Researcher: A tryptophan on one of the target's helices stands out at this site, among loops rich in aromatic residues and prolines. The target is dihydroneopterin triphosphate diphosphatase from an unclassified gammaproteobacterium, and the binder is a 77-residue minibinder.

Target sequence: MPQYRRPESVLVVIYTPKYECLLLERVNPIGFWQSVTGTLQWGESLQEAAVREVFEETGLGTSGLWDTGIRRSFPILPEWKDRYEEGVKENMEHLLYLKIPAICQITLNPAEHLSYRWENLKKSIQTVASWTNREALERLLHMSDD

Starting binder sequence: MDRELIEELRRRLLERYEEEGTLNLAEAFFILQQVEGMSEEVRKYADNAAHQFMEDKLAFSLEDLERFLDRVEEEFQ

Modelled complex:
Amino acid sequence: MPQYRRPESVLVVIYTPKYECLLLERVNPIGFWQSVTGTLQWGESLQEAAVREVFEETGLGTSGLWDTGIRRSFPILPEWKDRYEEGVKENMEHLLYLKIPAICQITLNPAEHLSYRWENLKKSIQTVASWTNREALERLLHMSDD
Amino acid sequence: MDRELIEELRRRLLERYEEEGTLNLAEAFFILQQVEGMSEEVRKYADNAAHQFMEDKLAFSLEDLERFLDRVEEEFQ
Repeated sequence: MPQYRRPESVLVVIYTPKYECLLLERVNPIGFWQSVTGTLQWGESLQEAAVREVFEETGLGTSGLWDTGIRRSFPILPEWKDRYEEGVKENMEHLLYLKIPAICQITLNPAEHLSYRWENLKKSIQTVASWTNREALERLLHMSDD
Repeated sequence: MDRELIEELRRRLLERYEEEGTLNLAEAFFILQQVEGMSEEVRKYADNAAHQFMEDKLAFSLEDLERFLDRVEEEFQ
């Protein structure tokens, strides 16, 4: 039974045909806005993890989920090294999009997020805290111009 | 790193520490991300760190705050 964290995660950008994006405010640190994210459990496929994380964090179903094939890595910092097997240096984040028909009310997990809002895509790019999240929204913006 | 930027970071961390009564790694890296004048390299490092430490709620001592500042200087000399 692995006791280590898996060095893989998902980032799921949830949006509508009008390019309204779902953003979630973290409990810690307050003011940190993000799309759905989470670490894969051992034995999970990428799709299974994305479905689980979307449901856990928002209560939404995942019809319209697609795996972009885009991956970004970032280094595991020294304070976290003990959470991973020795020799693991980076976390790999997989980008997925979830297009849903319209804005709606969601069910937050209050252990993870304080609040949520729907924001237009251009503003969402300015709002999210993480560079990988911002890049994912910028990519969506580029696609919307096609 | 510019010494003026490190001193601004110290000031903001101490202010948060004294006003809130708590400070943790996620908050410290989030504050680092917000200091004007930090390079894009520092900002990307800080936002990844804040993301990684979302579950870390151990409160800083003043000694931890100084170690954090040393860490930032070491990473971006």

Modeller: That tryptophan is the target's Trp131, and the binder's third helix lies against it. All structures and binding effects here are computed, not measured. Each candidate is compared with the reference, the best design so far.

Researcher: What affinity change is expected for Lys44Arg?

Modeller: A predicted decrease. The binder's Lys44, in the third helix, rests against target Trp131. Arginine keeps the charge, but this candidate has no reliable modelled placement, so the contacts cannot explain the drop.

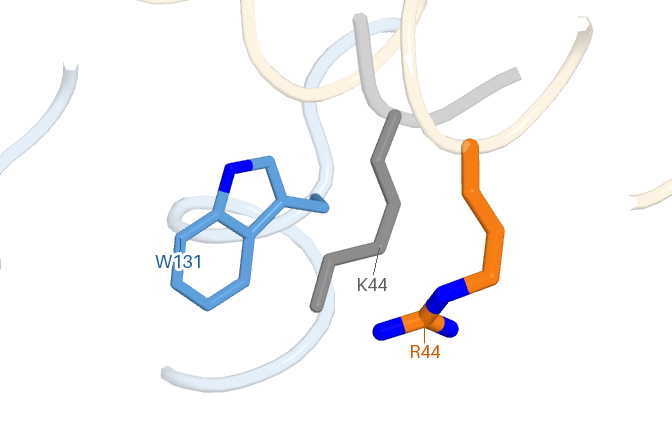
Lys44Arg beside target Trp131, with the old side chain gray, the new one orange and target residues blue. These views use one predicted model apiece and draw its polar contacts as dashes; a bond that most other predictions lack is treated as absent in the text.

Researcher: Might Tyr45Val/Asp47Val be expected to bind more poorly?

Modeller: Yes, much poorer binding is expected. In the third helix, Tyr45 lies against target Leu77, while Asp47 touches target Ser130 and Trp131 and hydrogen-bonds to the latter's backbone. Valine has neither tyrosine's reach nor aspartate's oxygens. No convincing complex emerges, and either substitution could be responsible.

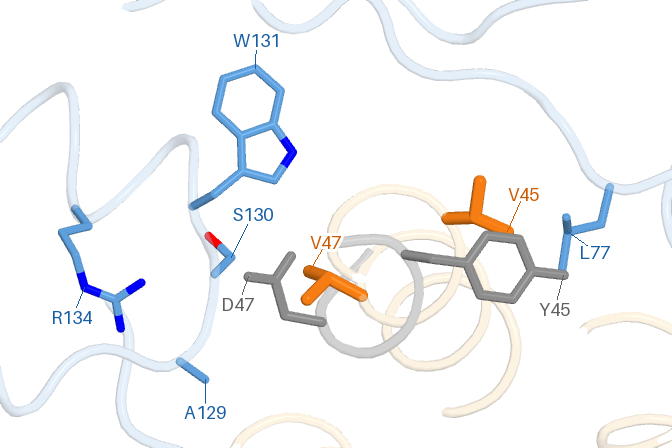
Tyr45Val/Asp47Val with target Leu77, Ser130 and Trp131.

Researcher: Would Glu55Met be a step backward?

Modeller: Yes, predicted binding worsens. Glu55, in the loop after the third helix, forms salt bridges with target Arg5 and Arg83. The candidate's placement is uncertain, but neutral methionine cannot pair with those charges, which probably explains the loss.

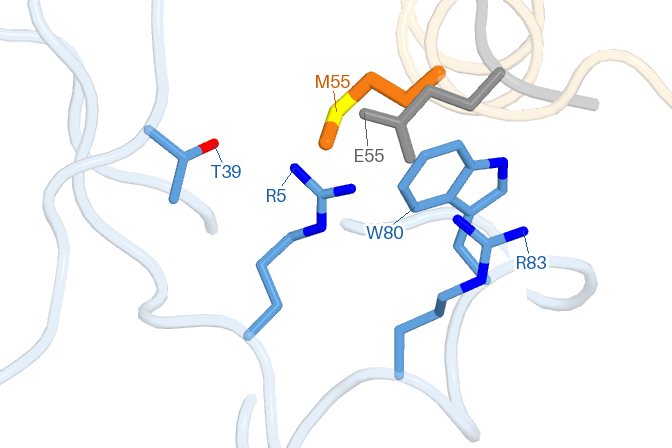
Glu55Met laid onto the earlier design's pose, near target Arg5 and Arg83.

Researcher: Does Lys44Arg/Phe53Ala make the association less stable?

Modeller: No, it is predicted to become more stable. Arg44 lies against target Trp131, as lysine does. Phe53, late in the third helix, contacts target Leu77, Glu79 and Trp80, whereas alanine touches only Trp80. The binder's Asp56 gains a hydrogen bond to that tryptophan, and its Gln52 backbone gains one to target Arg83. Since Lys44Arg alone fares worse, removing the ring seems to help, perhaps by letting neighbours settle, though Phe53Ala is not tested alone. Both substitutions enter the reference.

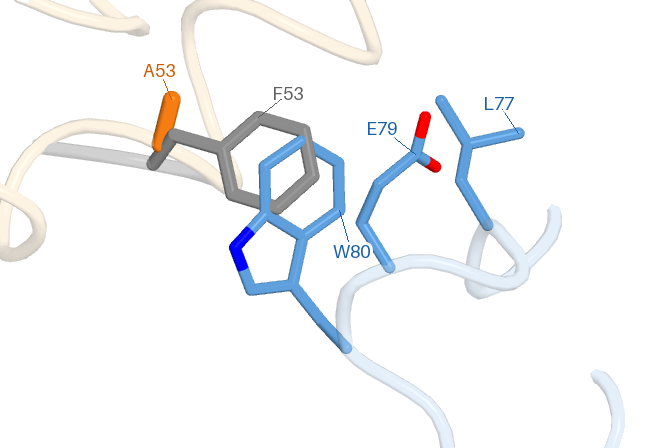
Phe53Ala with target Leu77, Glu79 and Trp80.

Researcher: Is Glu27Lys/Asn48His a poorer binder than the reference?

Modeller: Yes, far poorer in the prediction, with no dependable binding position. Glu27, in the second helix, sits against target Pro29. Asn48, in the third, touches target Phe74 and Leu77 and hydrogen-bonds to the backbone of target Pro75. The charge reversal, the bulkier ring or both could be at fault.

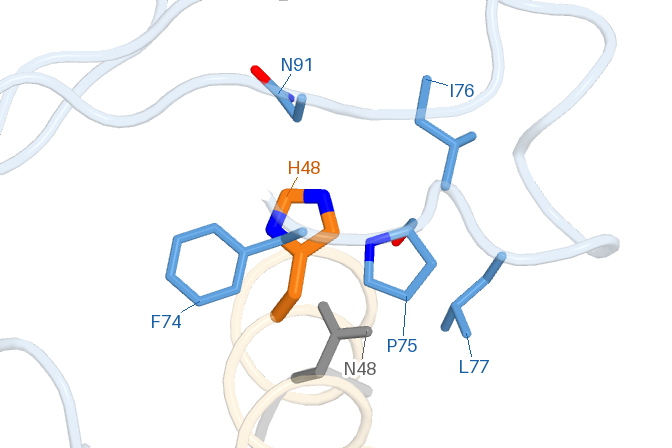
Asn48His with target Phe74, Pro75 and Leu77.

Researcher: In short, what is the expected effect of Asp56Tyr/Arg71Gln?

Modeller: It is expected to diminish binding greatly. The loop residue Asp56 hydrogen-bonds to target Trp80 and pairs with target Arg83, while Arg71, in the fourth helix, pairs with target Glu79. Both substitutions remove a complementary charge, a plausible cause, but the complex is too uncertain to separate their effects.

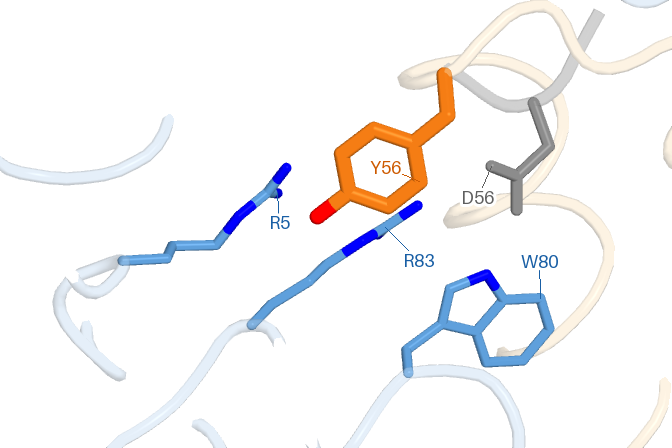
Asp56Tyr laid onto the earlier design's pose, near target Arg5, Trp80 and Arg83.

Researcher: How is affinity expected to change with Gln52Trp?

Modeller: A large decrease is predicted. Gln52, in the third helix, hydrogen-bonds to the backbone of target Pro75 and Leu77 and lies against target Trp80. Its slender amide can both donate and accept hydrogen bonds, while tryptophan is bulky and only donates. That mismatch may be why no credible complex forms in the model.

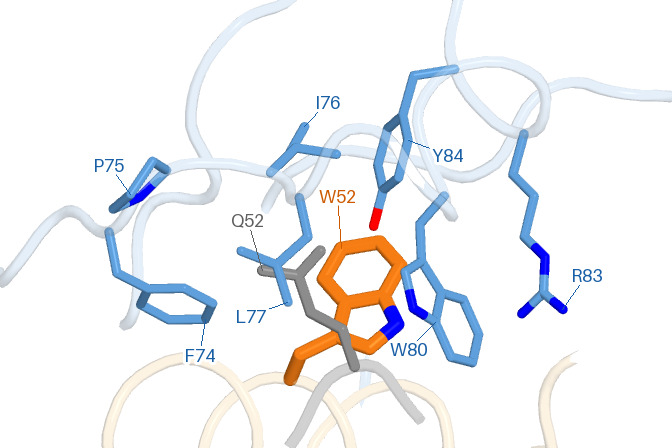
Gln52Trp among target Pro75, Leu77, Trp80 and Arg83.

Researcher: Might Ala26Gln bind more poorly?

Modeller: Yes, it should bind much more poorly by prediction. Ala26, in the second helix, sits against target Pro29, whereas glutamine only grazes that proline and target Arg26, Asn28 and Trp80. The binder's Asn48 trades its hydrogen bond to the target's Pro75 backbone for one to Trp131, and the backbones of binder Gln52 and Met54 lose bonds to the target. The longer side chain seems to disturb the fit.

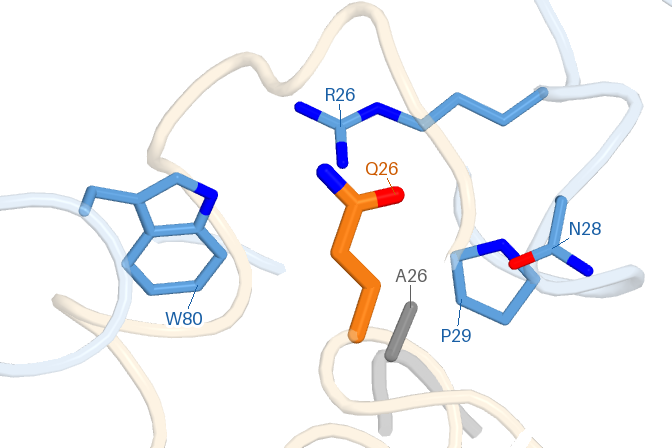
Ala26Gln with target Arg26, Asn28, Pro29 and Trp80.

Researcher: Would Asn48Ser/His51Gln set the binder back?

Modeller: Yes, predicted binding worsens sharply. Serine shortens the side chain that bonds to the target's Pro75 backbone. His51, a helical turn along, only brushes target Phe32 and Phe74. With no trustworthy placement for the candidate, neither substitution can be singled out.

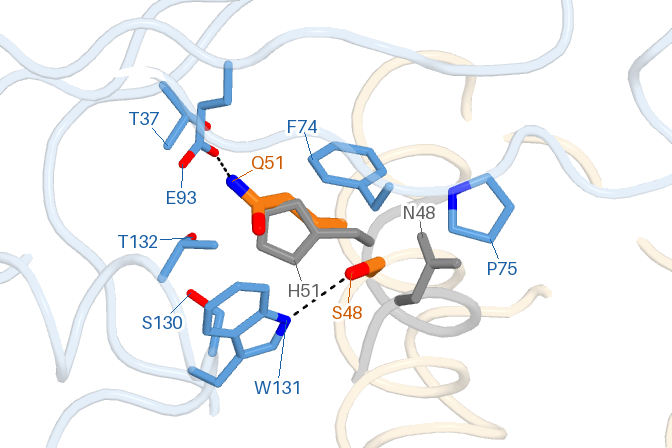
Asn48Ser/His51Gln with target Phe74, Pro75, Ser130 and Trp131.

Researcher: Does Leu25Lys destabilize the association?

Modeller: No, the modelled association becomes much more stable. Leu25, at the start of the second helix, lies against target Trp80. Lysine keeps that contact and adds packing and a salt bridge with target Glu79. A long carbon chain with a charged tip likely suits this pairing of ring and acid. The binder's Asp47 also gains a hydrogen bond to target Ser130, though its Asp56 loses the one to Trp80. Lys25 joins the reference.

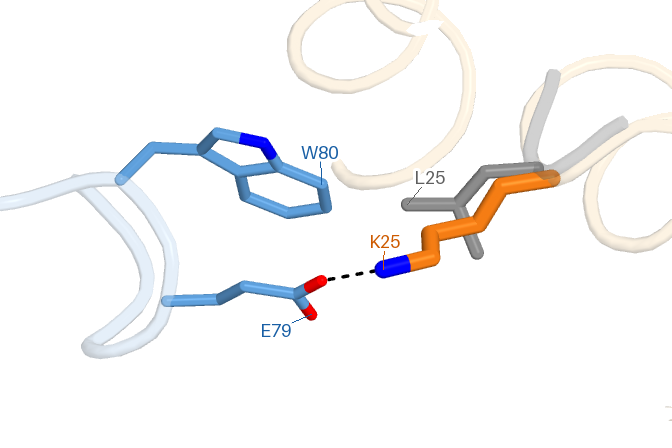
Leu25Lys with target Glu79 and Trp80.

Researcher: Is Asn48His alone a poorer binder than this reference?

Modeller: Yes, it is predicted to be far poorer. Histidine touches target Phe74, Pro75 and Trp131 and hydrogen-bonds to the tryptophan, but asparagine's bond to the Pro75 backbone disappears. So does the salt bridge from binder Lys25 to target Glu79. The added packing apparently does not repay those losses.

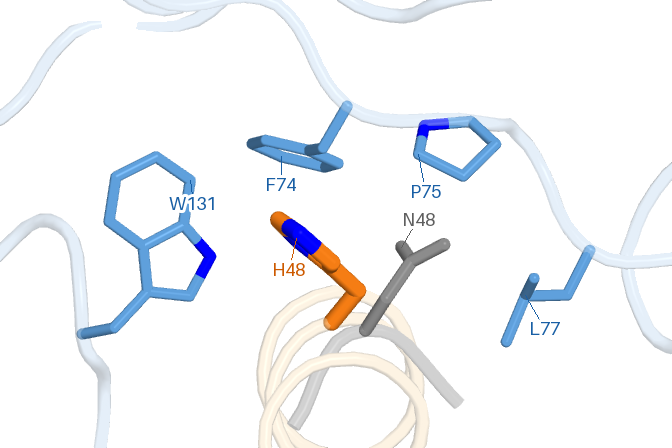
Asn48His with target Phe74, Pro75 and Trp131.

Researcher: Briefly, what should Asn48Ser/Met54Ser do to binding?

Modeller: It is expected to diminish it greatly. Ser48 still bonds to the target's Pro75 backbone, so that bond alone is not enough. Met54, ending the third helix, lies against target Arg26, Pro29 and Phe32, and of these serine reaches only Arg26, though the backbone bond to target Asn28 survives. Binder Lys25 also loses its salt bridge. Reduced nonpolar packing may matter, but the substitutions are not separated.

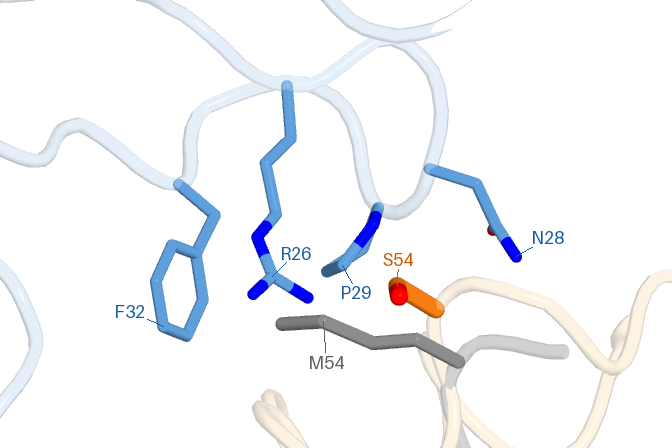
Met54Ser with target Arg26, Asn28, Pro29 and Phe32.

Researcher: What is the expected affinity change for Asp47Val alone?

Modeller: A large predicted decrease, with no well-defined complex. Asp47 hydrogen-bonds to target Ser130 and the backbone of target Trp131. Valine cannot accept hydrogen bonds through its side chain and probably leaves those groups without a partner. This may also account for the earlier Tyr45Val/Asp47Val result.

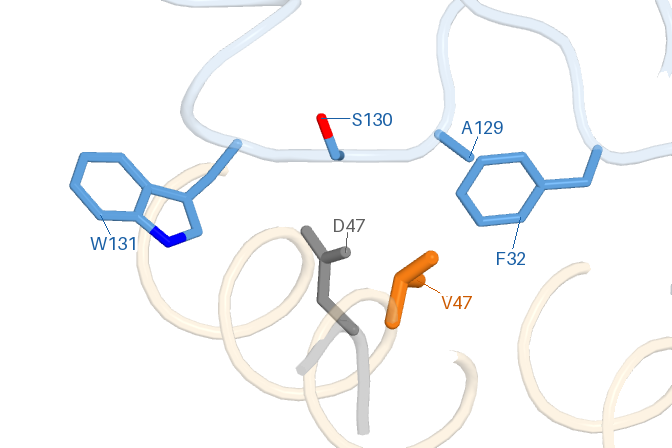
Asp47Val with target Ala129, Ser130 and Trp131.

Researcher: Might Asn24Gln/Gln33Phe be expected to bind more poorly?

Modeller: Yes, far poorer binding is expected. Gln24, in the loop before the second helix, keeps asparagine's hydrogen bond to target Asn28. Gln33, in that helix, bonds to the backbone of target Ala129, whereas phenylalanine merely skims Ala129 and nearby Arg134. The binder shifts, losing its Lys25 salt bridge and its Asn48 bond to target Pro75. Phe33 is the likelier cause, though it is not isolated.

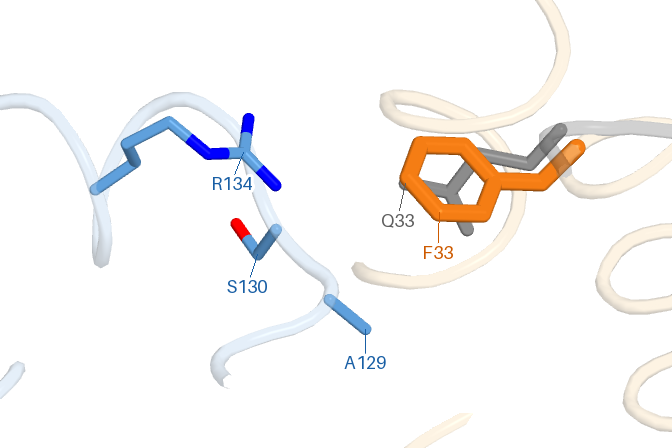
Gln33Phe with target Ala129, Ser130 and Arg134.

Researcher: Would Asn48His/His51Glu be a step backward?

Modeller: Yes, a large one in the prediction. His48 gives up the bond to the target's Pro75 backbone, bonding to target Thr132 and touching Phe74, Ser130 and Trp131. In this reference, His51 lies against target Phe32 and bonds to target Ser130. Glutamate keeps the Phe32 contact and bonds to target Thr37 instead, but comes close to target Glu93, where repulsion is likely. His48 fares badly alone, so glutamate's share is unclear.

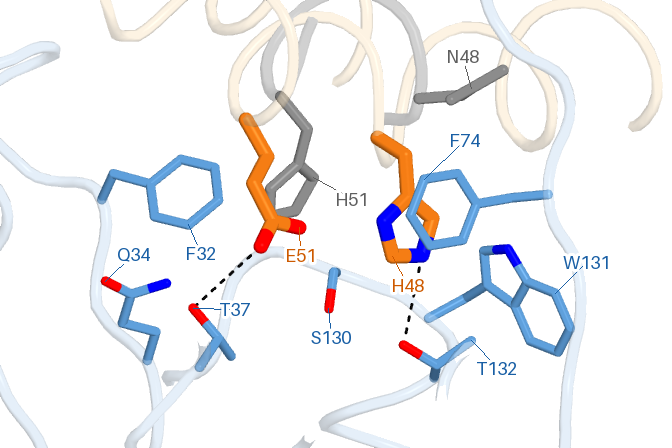
Asn48His/His51Glu with target Phe32, Thr37, Phe74, Trp131 and Thr132.

Researcher: Does Gln33Asn/Glu55Trp make the association less stable?

Modeller: Yes, much less stable as modelled, and the binder's position is unresolved. Asparagine may be too short for glutamine's bond to the target's Ala129 backbone. Tryptophan cannot replace Glu55's salt bridge with target Arg5, echoing Glu55Met, although either substitution could contribute.

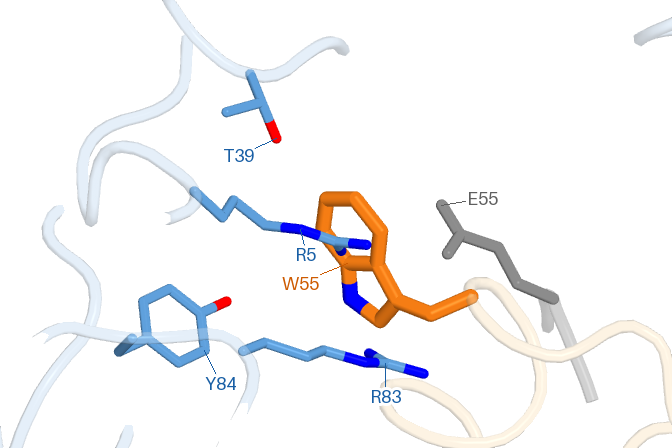
Glu55Trp laid onto the earlier design's pose, near target Arg5 and Arg83.

Researcher: Is Asn48Ser/Gln52Arg a poorer binder than the reference?

Modeller: Yes, a far poorer one is predicted, with no convincing placement. Asn48 and Gln52 both bond to the target's Pro75 backbone, and Gln52 also bonds to that of Leu77. Serine is shorter, and arginine is longer, charged and only a donor, so together they probably disrupt this network.

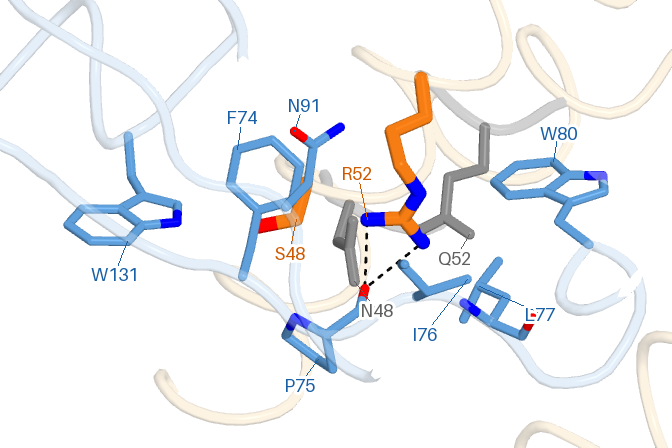
Asn48Ser/Gln52Arg with target Pro75, Leu77 and Trp80.

Researcher: What is the expected effect of Gln33His/Asp47Val?

Modeller: It is expected to diminish binding greatly. These positions hydrogen-bond along the target's stretch from Ala129 to Trp131, and the candidate finds no reliable position. Val47 alone causes a large predicted loss, so this says little about His33.

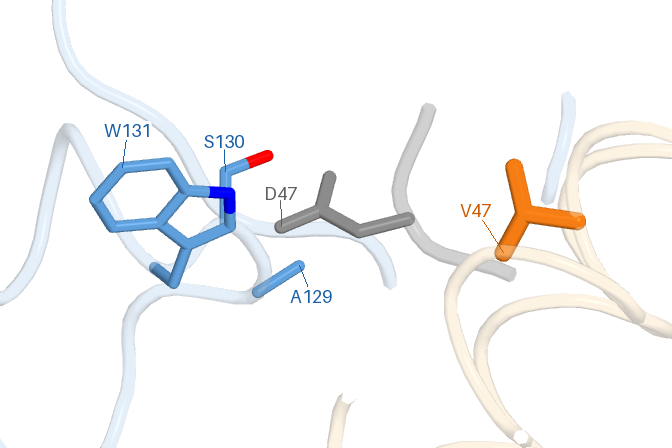
Asp47Val laid onto the earlier design's pose, near target Ala129, Ser130 and Trp131.

Researcher: What affinity change is expected for Lys57Pro?

Modeller: A large predicted decrease. Lys57, in the loop after the third helix, only grazes target Asn28, and proline makes no lasting contact. Yet the binder shifts, its Lys25 losing the salt bridge to target Glu79 and its Asp47 losing hold of target Ser130. Proline's restricted backbone may reshape the loop and affect distant contacts.

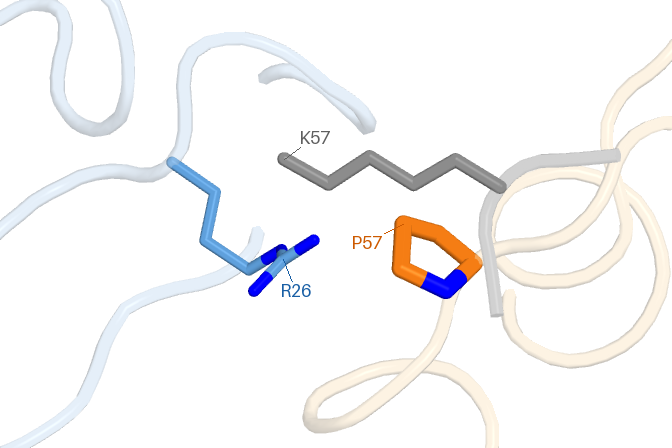
Lys57Pro near target Arg26, with the old binder laid onto the new pose.

Researcher: Which design is best overall?

Modeller: The one carrying Leu25Lys/Lys44Arg/Phe53Ala. It is predicted to bind far better than the start, and its modelled interface is well defined.

Final binder sequence: MDRELIEELRRRLLERYEEEGTLNKAEAFFILQQVEGMSEEVRRYADNAAHQAMEDKLAFSLEDLERFLDRVEEEFQ

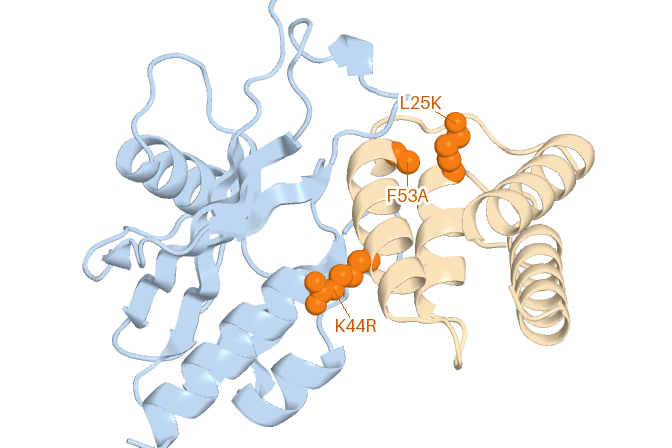
The final complex, with the target pale blue, the binder pale orange and the side chains that differ from the start as orange spheres.

Researcher: What does this target want from a binder?

Modeller: The predictions favor well-fitted polar side chains along the target's exposed backbone: the binder's Asp47 at Ser130 and Trp131, its Asn48 at Pro75, and its Gln52 at Pro75 and Leu77. Binder Gln33 does similar work at Ala129, though it is only replaced in combination. They also favor complementary charges, especially binder Lys25 against target Glu79 and Trp80, and binder Glu55 near target Arg5.

Small residues appear to suit binder position 26 and, alongside Arg44, position 53. Binder Phe30 and Met54 supply nonpolar packing around target Pro29 and Phe32, although neither is tested alone. The predictions argue against bulky rings at binder positions 48 and 52, nonpolar replacements for the acids at 47 and 55, and proline at 57. Extra packing is a poor trade when it displaces the hydrogen bonds and salt bridges that appear to position the binder.